Student: A threonine sits just after a proline, where a target loop turns into a helix. What does a binder need to recognize that spot? The target is an N-acetyltransferase domain-containing protein from Bacillota, and the binder is a 67-residue minibinder.

Target sequence: MIDYIKTIEDLSLNAWPSHQMQIYDGWILRFSYFYTHRTNCVEQIGPSSLPFEEKIRYCEEIYRYWNTPCIFKITPLLPTAFDLMLEELGYEIEHVTEVKSMNLCQFVSKPIKVDVQISTKITPEWLETLFALKHTTNSTHRLIVPTMYAAIPKKTLAASILVDGKIRAIGLGILDRDHIGLYAINVDAKFRCHHLGRAVCQEILKAGIQEGAKKAYLQVVPDNLAAKNLYRSLGFQDTYTHWFRSKSLY

Starting design: MAKNLTEKEKKRAERLAKRLLEEDLLYQELPKEEQKEYIKKLGEQAGPNLIKVFEYAEELVEELEKQ

In silico complex, binder last:
């Protein structure tokens, strides 16, 4: 179990690169102008030789210079003592996230009469749809997000569905080793009862299988019950949970 | 037992012992005979001022497992 969690964490780091990073005694400190917690946090990529108390203080100085909260990603790869140390230092839990995975030999596909377009390029139209569906209005985020998608160092499968000449659903598959990760699954709220989310996911997974993927993974917030039910019906199973420990430095 | 710990340190050790037994996947996947050494090394990694807290937490884990 631990080895597989490490695999998924490695794939996740590749799938969503940050603008800057620093390596510090087995930790990686990531920064992308606070878009989002995942790319603006400390992650552990190897063992520590220095005491955790000292390393935490070092990280706080770095994020103070970046003028953002200090944030640590907490996974089962870390001793619970580390999470408790952060709590005692005033770090609060944010953005609890469930990680699900599937052997693709168990993938359950249903016929859905919806045309899904798959492209290896992430187009400006795909990005504008992402901003619209996520209600992204921050001007800095709208400027930097295209550069983050362009920096993904792995093959991408960008899915879209047009209804009445307009993109109403999107998704992204990222191929890395023998895995396909599902990202950015968004459906226009007006079209939720039309099976568009399932269609996007199914066609990404089918394309991933054609590219040699043997396993799939994704991340979902616990309160998105509709997405969780969809993923279970496709064959995804619970694998682990992660969260962030965040502290404002002023 | 933990004669030189403050009340705050004792409560910290109690929380740590409970989390080790209930939530720490690294601890739980270790063979029983290696679990005590895991807690000791973790205290050393956490910091020199926490060693006594982790020593008491290890004692509490042993007490809870006898039940």
């Amino acid at each position: 179990m631990i080895d597989y969690i490490k695999t998924i964490e490695d794939l996740s780091l590749n799938a969503w690169p940050s603008h800057q990073m620093q390596i510090y005694d087995g930790w990686i400190l990531r920064f992308s102008y606070f878009y989002t917690h995942r790319t603006n946090c400390v992650e552990q990529i190897g063992p520590s030789s220095l005491p955790f108390e000292e390393k935490i203080r070092y990280c706080e100085e770095i994020y103070r210079y970046w003028n953002t909260p200090c944030i640590f990603k907490i996974t089962p790869l870390l001793p619970t003592a580390f999470d408790l140390m952060l709590e005692e230092l005033g770090y609060e839990i944010e953005h609890v996230t469930e990680v699900k995975s599937m052997n693709l030999c168990q993938f359950v596909s249903k016929p859905i009469k919806v045309d899904v377009q798959i492209s290896t390029k992430i187009t400006p139209e795909w990005l504008e749809t992402l901003f619209a569906l996520k209600h992204t209005t921050n001007s800095t985020h709208r400027l930097i997000v295209p550069t983050m998608y362009a920096a993904i160092p792995k093959k991408t499968l960008a899915a879209s569905i047009l209804v009445d000449g307009k993109i109403r659903a999107i998704g992204l598959g990222i191929l890395d080793r023998d895995h396909i990760g599902l990202y950015a699954i968004n459906v226009d709220a007006k079209f939720r009862c039309h099976h568009l989310g399932r269609a996007v996911c199914q066609e990404i997974l089918k394309a991933g299988i054609q590219e040699g993927a043997k396993k799939a993974y994704l991340q979902v917030v616990p309160d998105n019950l509709a997405a969780k039910n969809l993923y279970r019906s496709l064959g995804f199973q619970d694998t682990y949970t992660h969260w962030f420990r965040s502290k404002s430095l002023y | 037992m933990a004669k030189n710990l403050t009340e705050k340190e004792k409560k910290r050790a109690e929380r740590l012992a409970k989390r080790l037994l209930e939530e720490d996947l690294l601890y739980q996947e270790l063979p029983k005979e290696e679990q005590k050494e895991y807690i000791k090394k973790l205290g050393e990694q956490a910091g020199p001022n926490l060693i006594k807290v982790f020593e008491y937490a290890e004692e509490l884990v042993e007490e809870l497992e006898k039940q």

Tutor: That threonine is the target's Thr80. Around it lie the nonpolar Ile2, Pro79, Ala81, Leu84 and Met85, along with the acidic Glu53, Glu87 and Glu88. All structures and binding effects we discuss are computed predictions, not experimental measurements.

Student: The binder's loop residue Asp24 rests against target Thr80 and hydrogen bonds to its backbone and side chain. Does D24G make the binder stick better?

Tutor: No, predicted binding is far worse, and the mutant has no reliable placement on the target. Glycine removes the carboxylate and loosens the loop, which probably costs the binder an anchor.

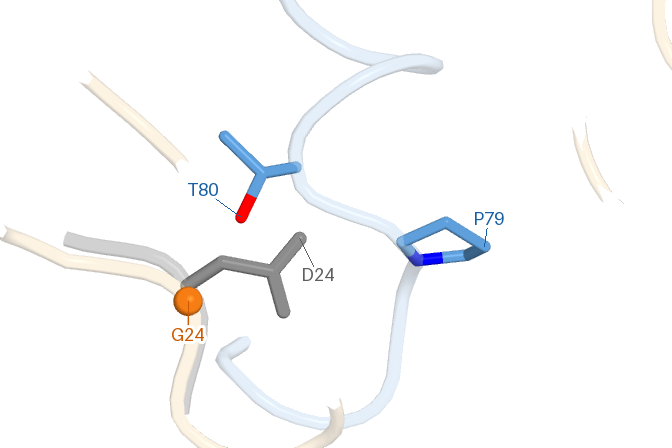
D24G beside target Pro79 and Thr80, with the old side chain gray, the new residue orange and target residues blue. The close-ups each come from a single predicted structure, whose polar contacts are dashed; a bond that most other predictions lack is treated as absent in the text.

Student: Ala46, in the binder's third helix, touches target Met85 and shares a backbone hydrogen bond with Glu53. Would A46L be worth keeping?

Tutor: Not especially; modelled binding barely changes, so alanine stays. Leucine keeps both contacts and also reaches target Phe52 and Ala81, but the extra packing brings no evident benefit.

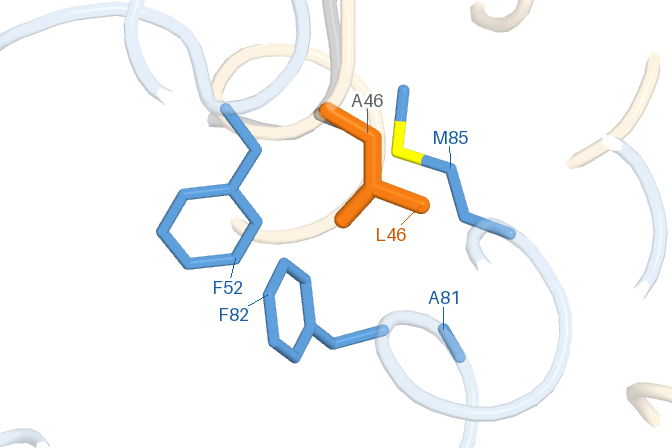
A46L among target Phe52, Ala81, Phe82 and Met85.

Student: Glu23, in the binder's first helix, only grazes target Thr80. Claim: E23D gives a better binder. Agree or disagree?

Tutor: Agree, it is predicted to bind better, and it becomes the working design. Asp23 also just grazes Thr80, so contacts don't explain the gain. The shorter acid may suit the end of this helix.

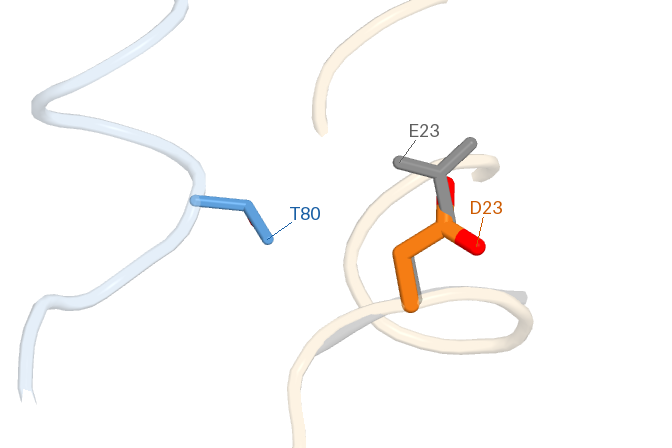
E23D near target Thr80.

Student: Leu25, in the binder's second helix, lies against target Ile2 and Pro76. Does L25E show enhanced affinity over the working design?

Tutor: No, predicted affinity is greatly diminished. Glutamate finds no lasting partner, while binder Leu26 loses its packing with target Leu78, and binder Gln45 with target Ser48. A charge is probably unwelcome on this nonpolar patch.

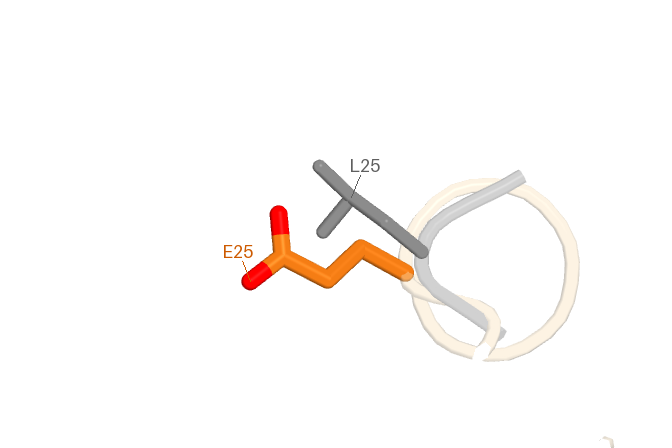
L25E, with the old binder overlaid on the new pose and no target residue near enough to draw.

Student: The binder's Leu50, in its fourth helix, contacts target Met85. Briefly: L50Q and binding?

Tutor: No real effect is predicted, so leucine remains. Glutamine hydrogen bonds to target Glu53 instead, and binder Arg12 gains a salt bridge with target Glu88. The polar gains may simply offset the lost packing.

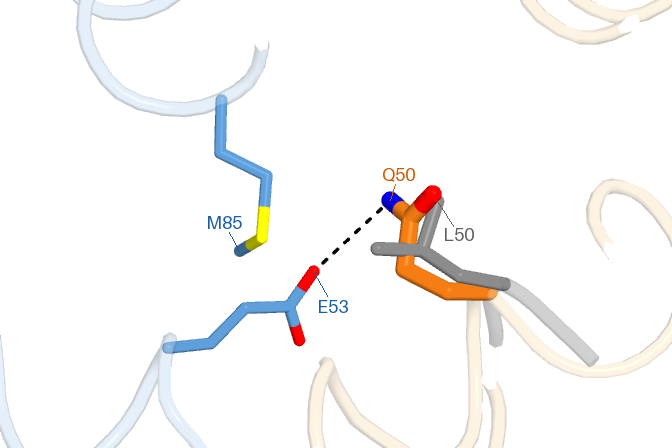
L50Q with target Glu53 and Met85.

Student: Binder Leu20, in the first helix, brushes target Thr80. Binder Gln45, in the third, touches target Ser48 and Phe52 and hydrogen bonds to the backbones of target Leu50 and Phe52. Does L20Y+Q45M tighten binding?

Tutor: No, the pair makes computed binding much worse. Tyr20 skims target Thr80 and Ala81. Met45 lies along target Ser48, Ser49, Leu50 and Phe52, keeping the Phe52 bond but losing the one to Leu50. That loss might matter, but either mutation could be responsible.

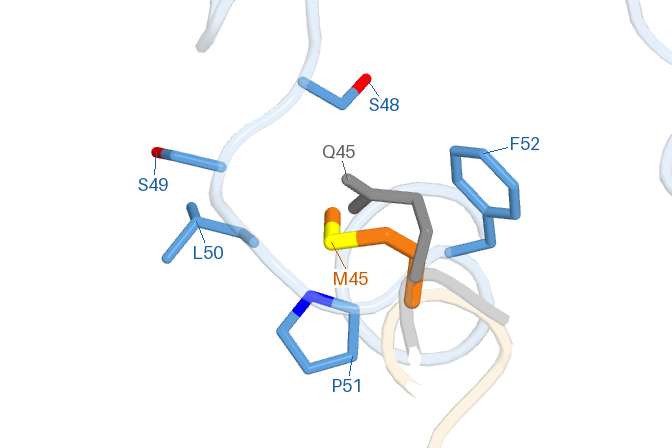
Q45M beside the target stretch from Ser48 to Phe52.

Student: Binder Leu20 is still in place, then, brushing target Thr80. If L20I were adopted, would it be worth keeping?

Tutor: Yes, predicted binding improves, and L20I joins E23D in the working design. Yet isoleucine has no persistent target contact. The salt bridges from binder Arg15 to target Glu88 and binder Arg19 to target Asp83 disappear, as does one hydrogen bond from binder Asp24 to Thr80. The contacts leave this gain unexplained.

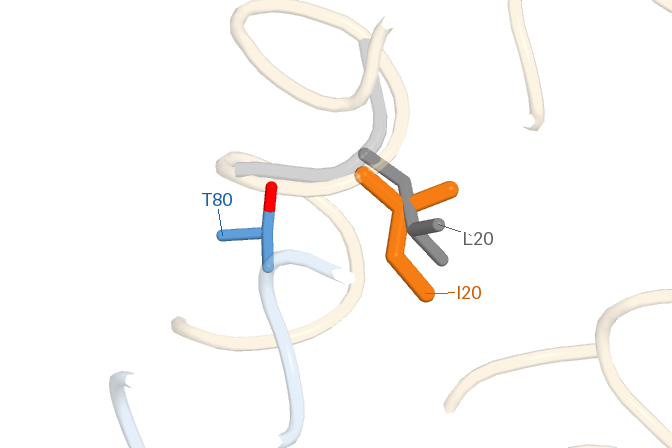
L20I near target Thr80.

Student: Binder Leu21 and Gln28, in the first and second helices, have no regular contact with the target. Claim: L21P+Q28K beats the working design. Agree or disagree?

Tutor: Agree, it is expected to bind better, and both mutations carry forward. Neither new residue engages the target, and packing is lost between binder Arg19 and target Thr80, and between binder Gln45 and target Ser48. Proline might reshape the helix ahead of the binder's Asp24 loop, but neither mutation can be credited alone.

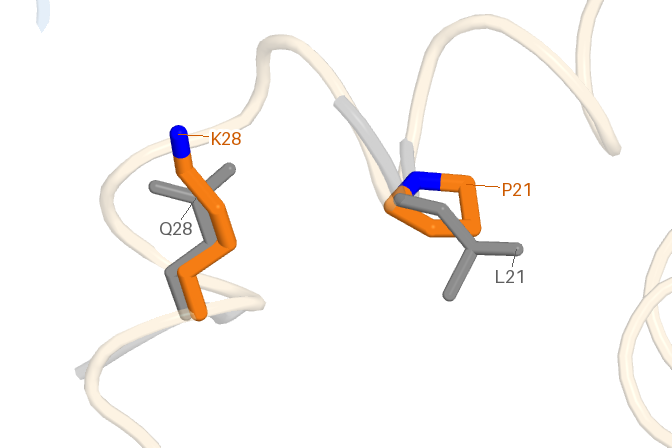
L21P+Q28K, with no target residue close enough to appear.

Student: Binder Leu26, in the second helix, now sits against target Ile2 and Pro79, while binder Tyr38, in the third, scarcely reaches Pro79. Does L26P+Y38D enhance affinity?

Tutor: No, modelled affinity falls sharply, and no dependable bound arrangement emerges. Proline could distort the helix and sacrifice leucine's packing, while aspartate replaces a large ring with a charge. Their effects can't be separated here.

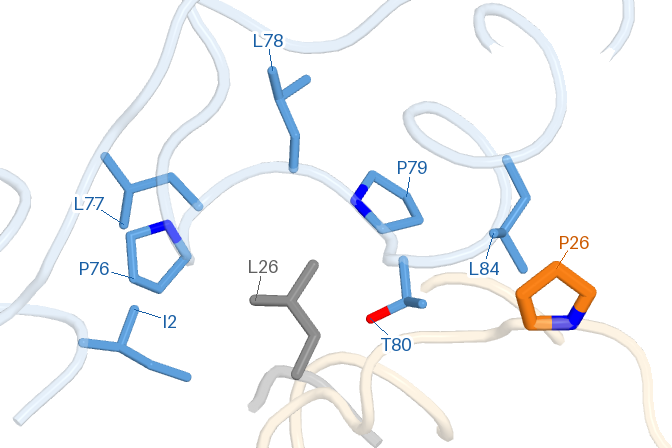
L26P overlaid on the earlier design's pose, near target Ile2, Pro76 through Thr80, and Leu84.

Student: Leu16, in the binder's first helix, meets target Ala81. Briefly: L16F and binding?

Tutor: Essentially no predicted effect, so it isn't kept. Phenylalanine covers target Ala81 and Leu84. Binder Ala46 gains a backbone hydrogen bond with target Phe52, while binder Gln45 loses its bond to the backbone of target Ser48. There seems to be room for a ring, but little need for one.

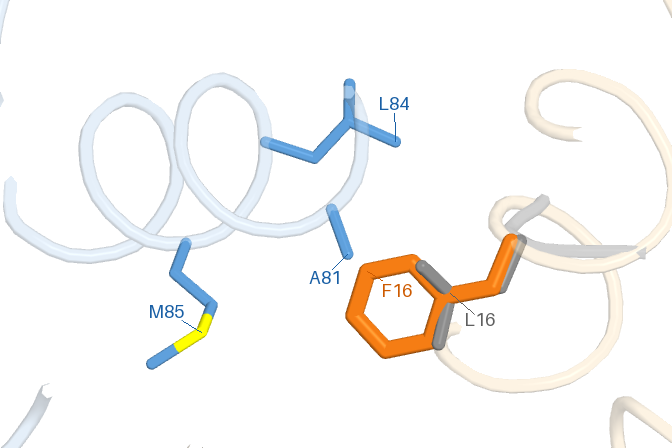
L16F with target Ala81, Leu84 and Met85.

Student: Leu42, in the binder's third helix, leans on target Pro79. Does L42T make the binder hold on better?

Tutor: No, computed binding stays roughly where it was, and leucine is retained. Threonine still meets Pro79, binder Ala46 gains a backbone bond with target Phe52, and binder Pro48 settles against target Pro51. A smaller side chain apparently suffices here.

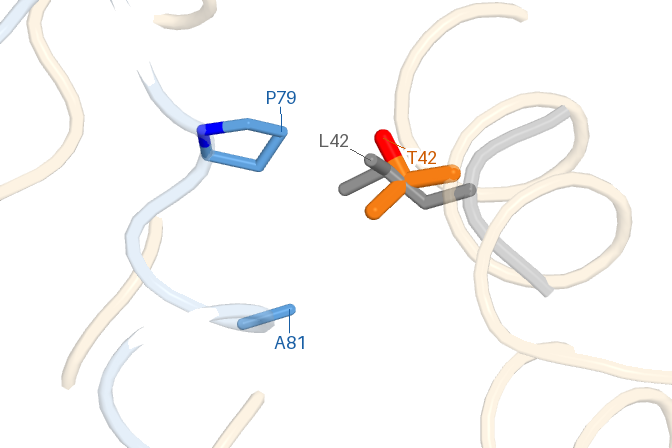
L42T beside target Pro79 and Ala81.

Student: Back to binder Leu26 and its contacts with target Ile2 and Pro79. Would L26I be worth adopting?

Tutor: No, predicted binding declines steeply, and the mutant can't be placed with confidence. Isoleucine is as large and oily as leucine but branches closer to the backbone, so shape probably matters at this position.

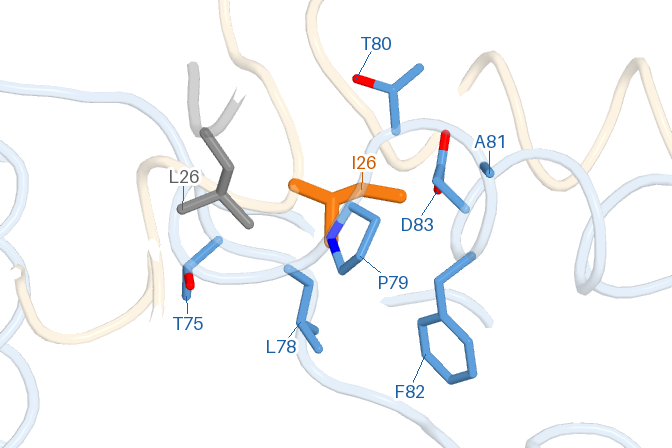
L26I overlaid on the earlier design's pose, with target Thr75 and Leu78 through Asp83.

Student: Arg15, in the binder's first helix, forms a salt bridge with target Glu87. Claim: R15I is the better binder. Agree or disagree?

Tutor: Disagree; it is predicted to be about equal, so arginine stays. Isoleucine gives up the salt bridge and rests on target Leu84, plausibly an even trade.

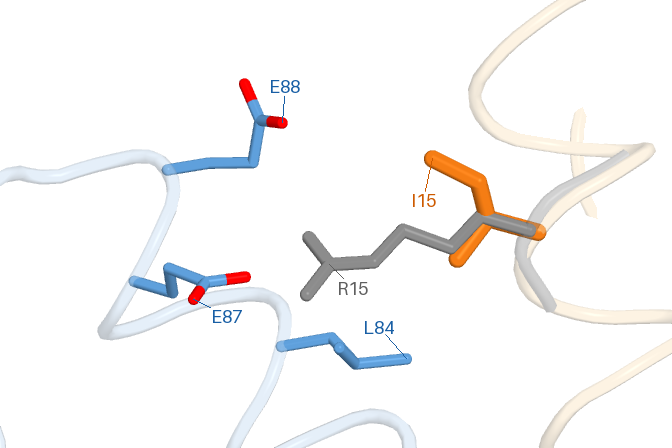
R15I near target Leu84, Glu87 and Glu88.

Student: Binder Asp23 makes only glancing contact with target Thr80. Does D23L show enhanced affinity over the working design?

Tutor: No, expected affinity is diminished. Leucine's contact with Thr80 is just as marginal. Since aspartate outperforms both glutamate and leucine, a short polar side chain may help shape the turn into the binder's loop.

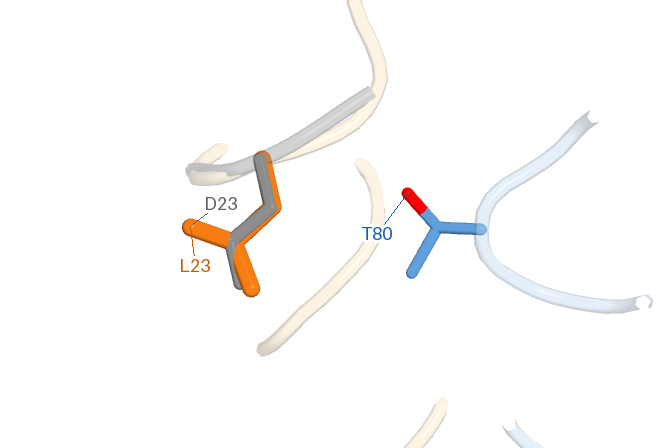
D23L near target Thr80.

Student: Take binder Leu26 again, against target Ile2 and Pro79. Briefly: L26F and binding?

Tutor: It impairs predicted binding. Phenylalanine keeps target Ile2 and reaches Leu77 but loses Pro79. Together with the isoleucine mutant, this suggests that leucine's particular shape bridges Ile2 and Pro79 well.

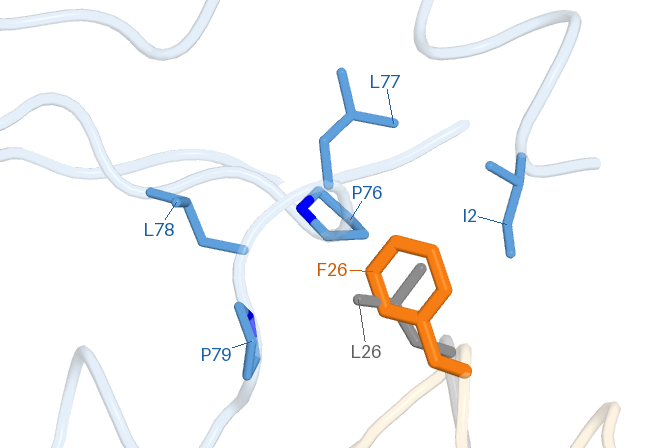
L26F with target Ile2 and Pro76 through Pro79.

Student: Binder Arg15 pairs with target Glu87, and binder Pro48, in the fourth helix, lightly touches target Glu53. Does R15F+P48N make the binder stick better?

Tutor: No, modelled binding is far worse, with no trustworthy pose. R15I tolerates losing the salt bridge, so that loss alone is an unlikely cause. The bulky ring, the loss of proline's rigidity, or both could be to blame.

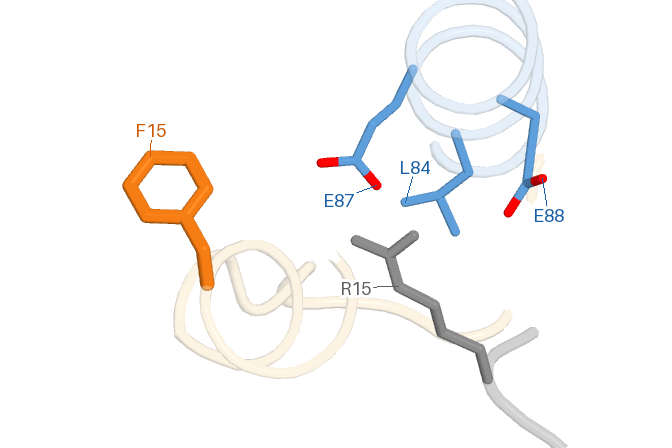
R15F overlaid on the earlier design's pose, near target Leu84, Glu87 and Glu88.

Student: Which design comes out best overall?

Tutor: The one carrying L20I+L21P+E23D+Q28K. It is predicted to bind far better than the start, with a confidently modelled interface.

Final design: MAKNLTEKEKKRAERLAKRIPEDDLLYKELPKEEQKEYIKKLGEQAGPNLIKVFEYAEELVEELEKQ

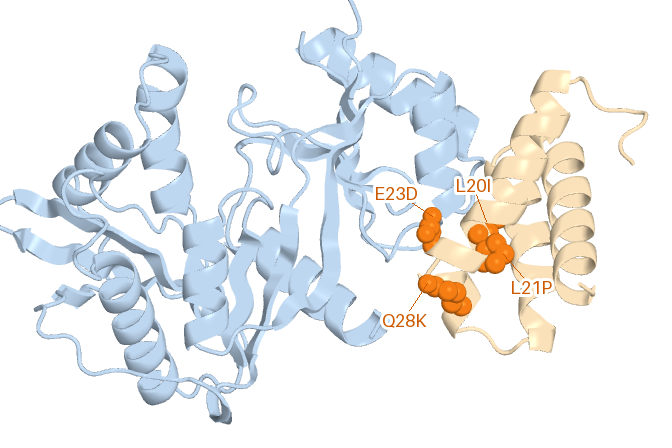
The whole final complex, with the target pale blue, the binder pale orange and side chains that differ from the start as orange spheres.

Student: So what does this target want from a binder?

Tutor: The predictions favor an aspartate at binder position 24, hydrogen bonding to target Thr80, followed by two leucines: Leu25 against target Ile2 and Pro76, and Leu26 against Ile2 and Pro79. Binder Gln45 and Ala46 add backbone hydrogen bonds with target Phe52 and Glu53, while binder Leu16 and Phe54 cover target Ala81.

Binder positions 15, 16, 42, 46 and 50 each accept the single substitution tried, without improving. The predicted gains come instead from residues flanking the Asp24 loop that hardly meet the target: Ile20, Asp23, and Pro21 together with Lys28. They may work by positioning that central segment.

The predictions argue against glycine at 24, glutamate at 25, isoleucine or phenylalanine at 26, and leucine at 23. L20Y+Q45M, L26P+Y38D and R15F+P48N are disfavored as pairs. Overall, they favor preserving the binder's Asp24, Leu25 and Leu26 and adjusting their neighbors over simply adding contacts.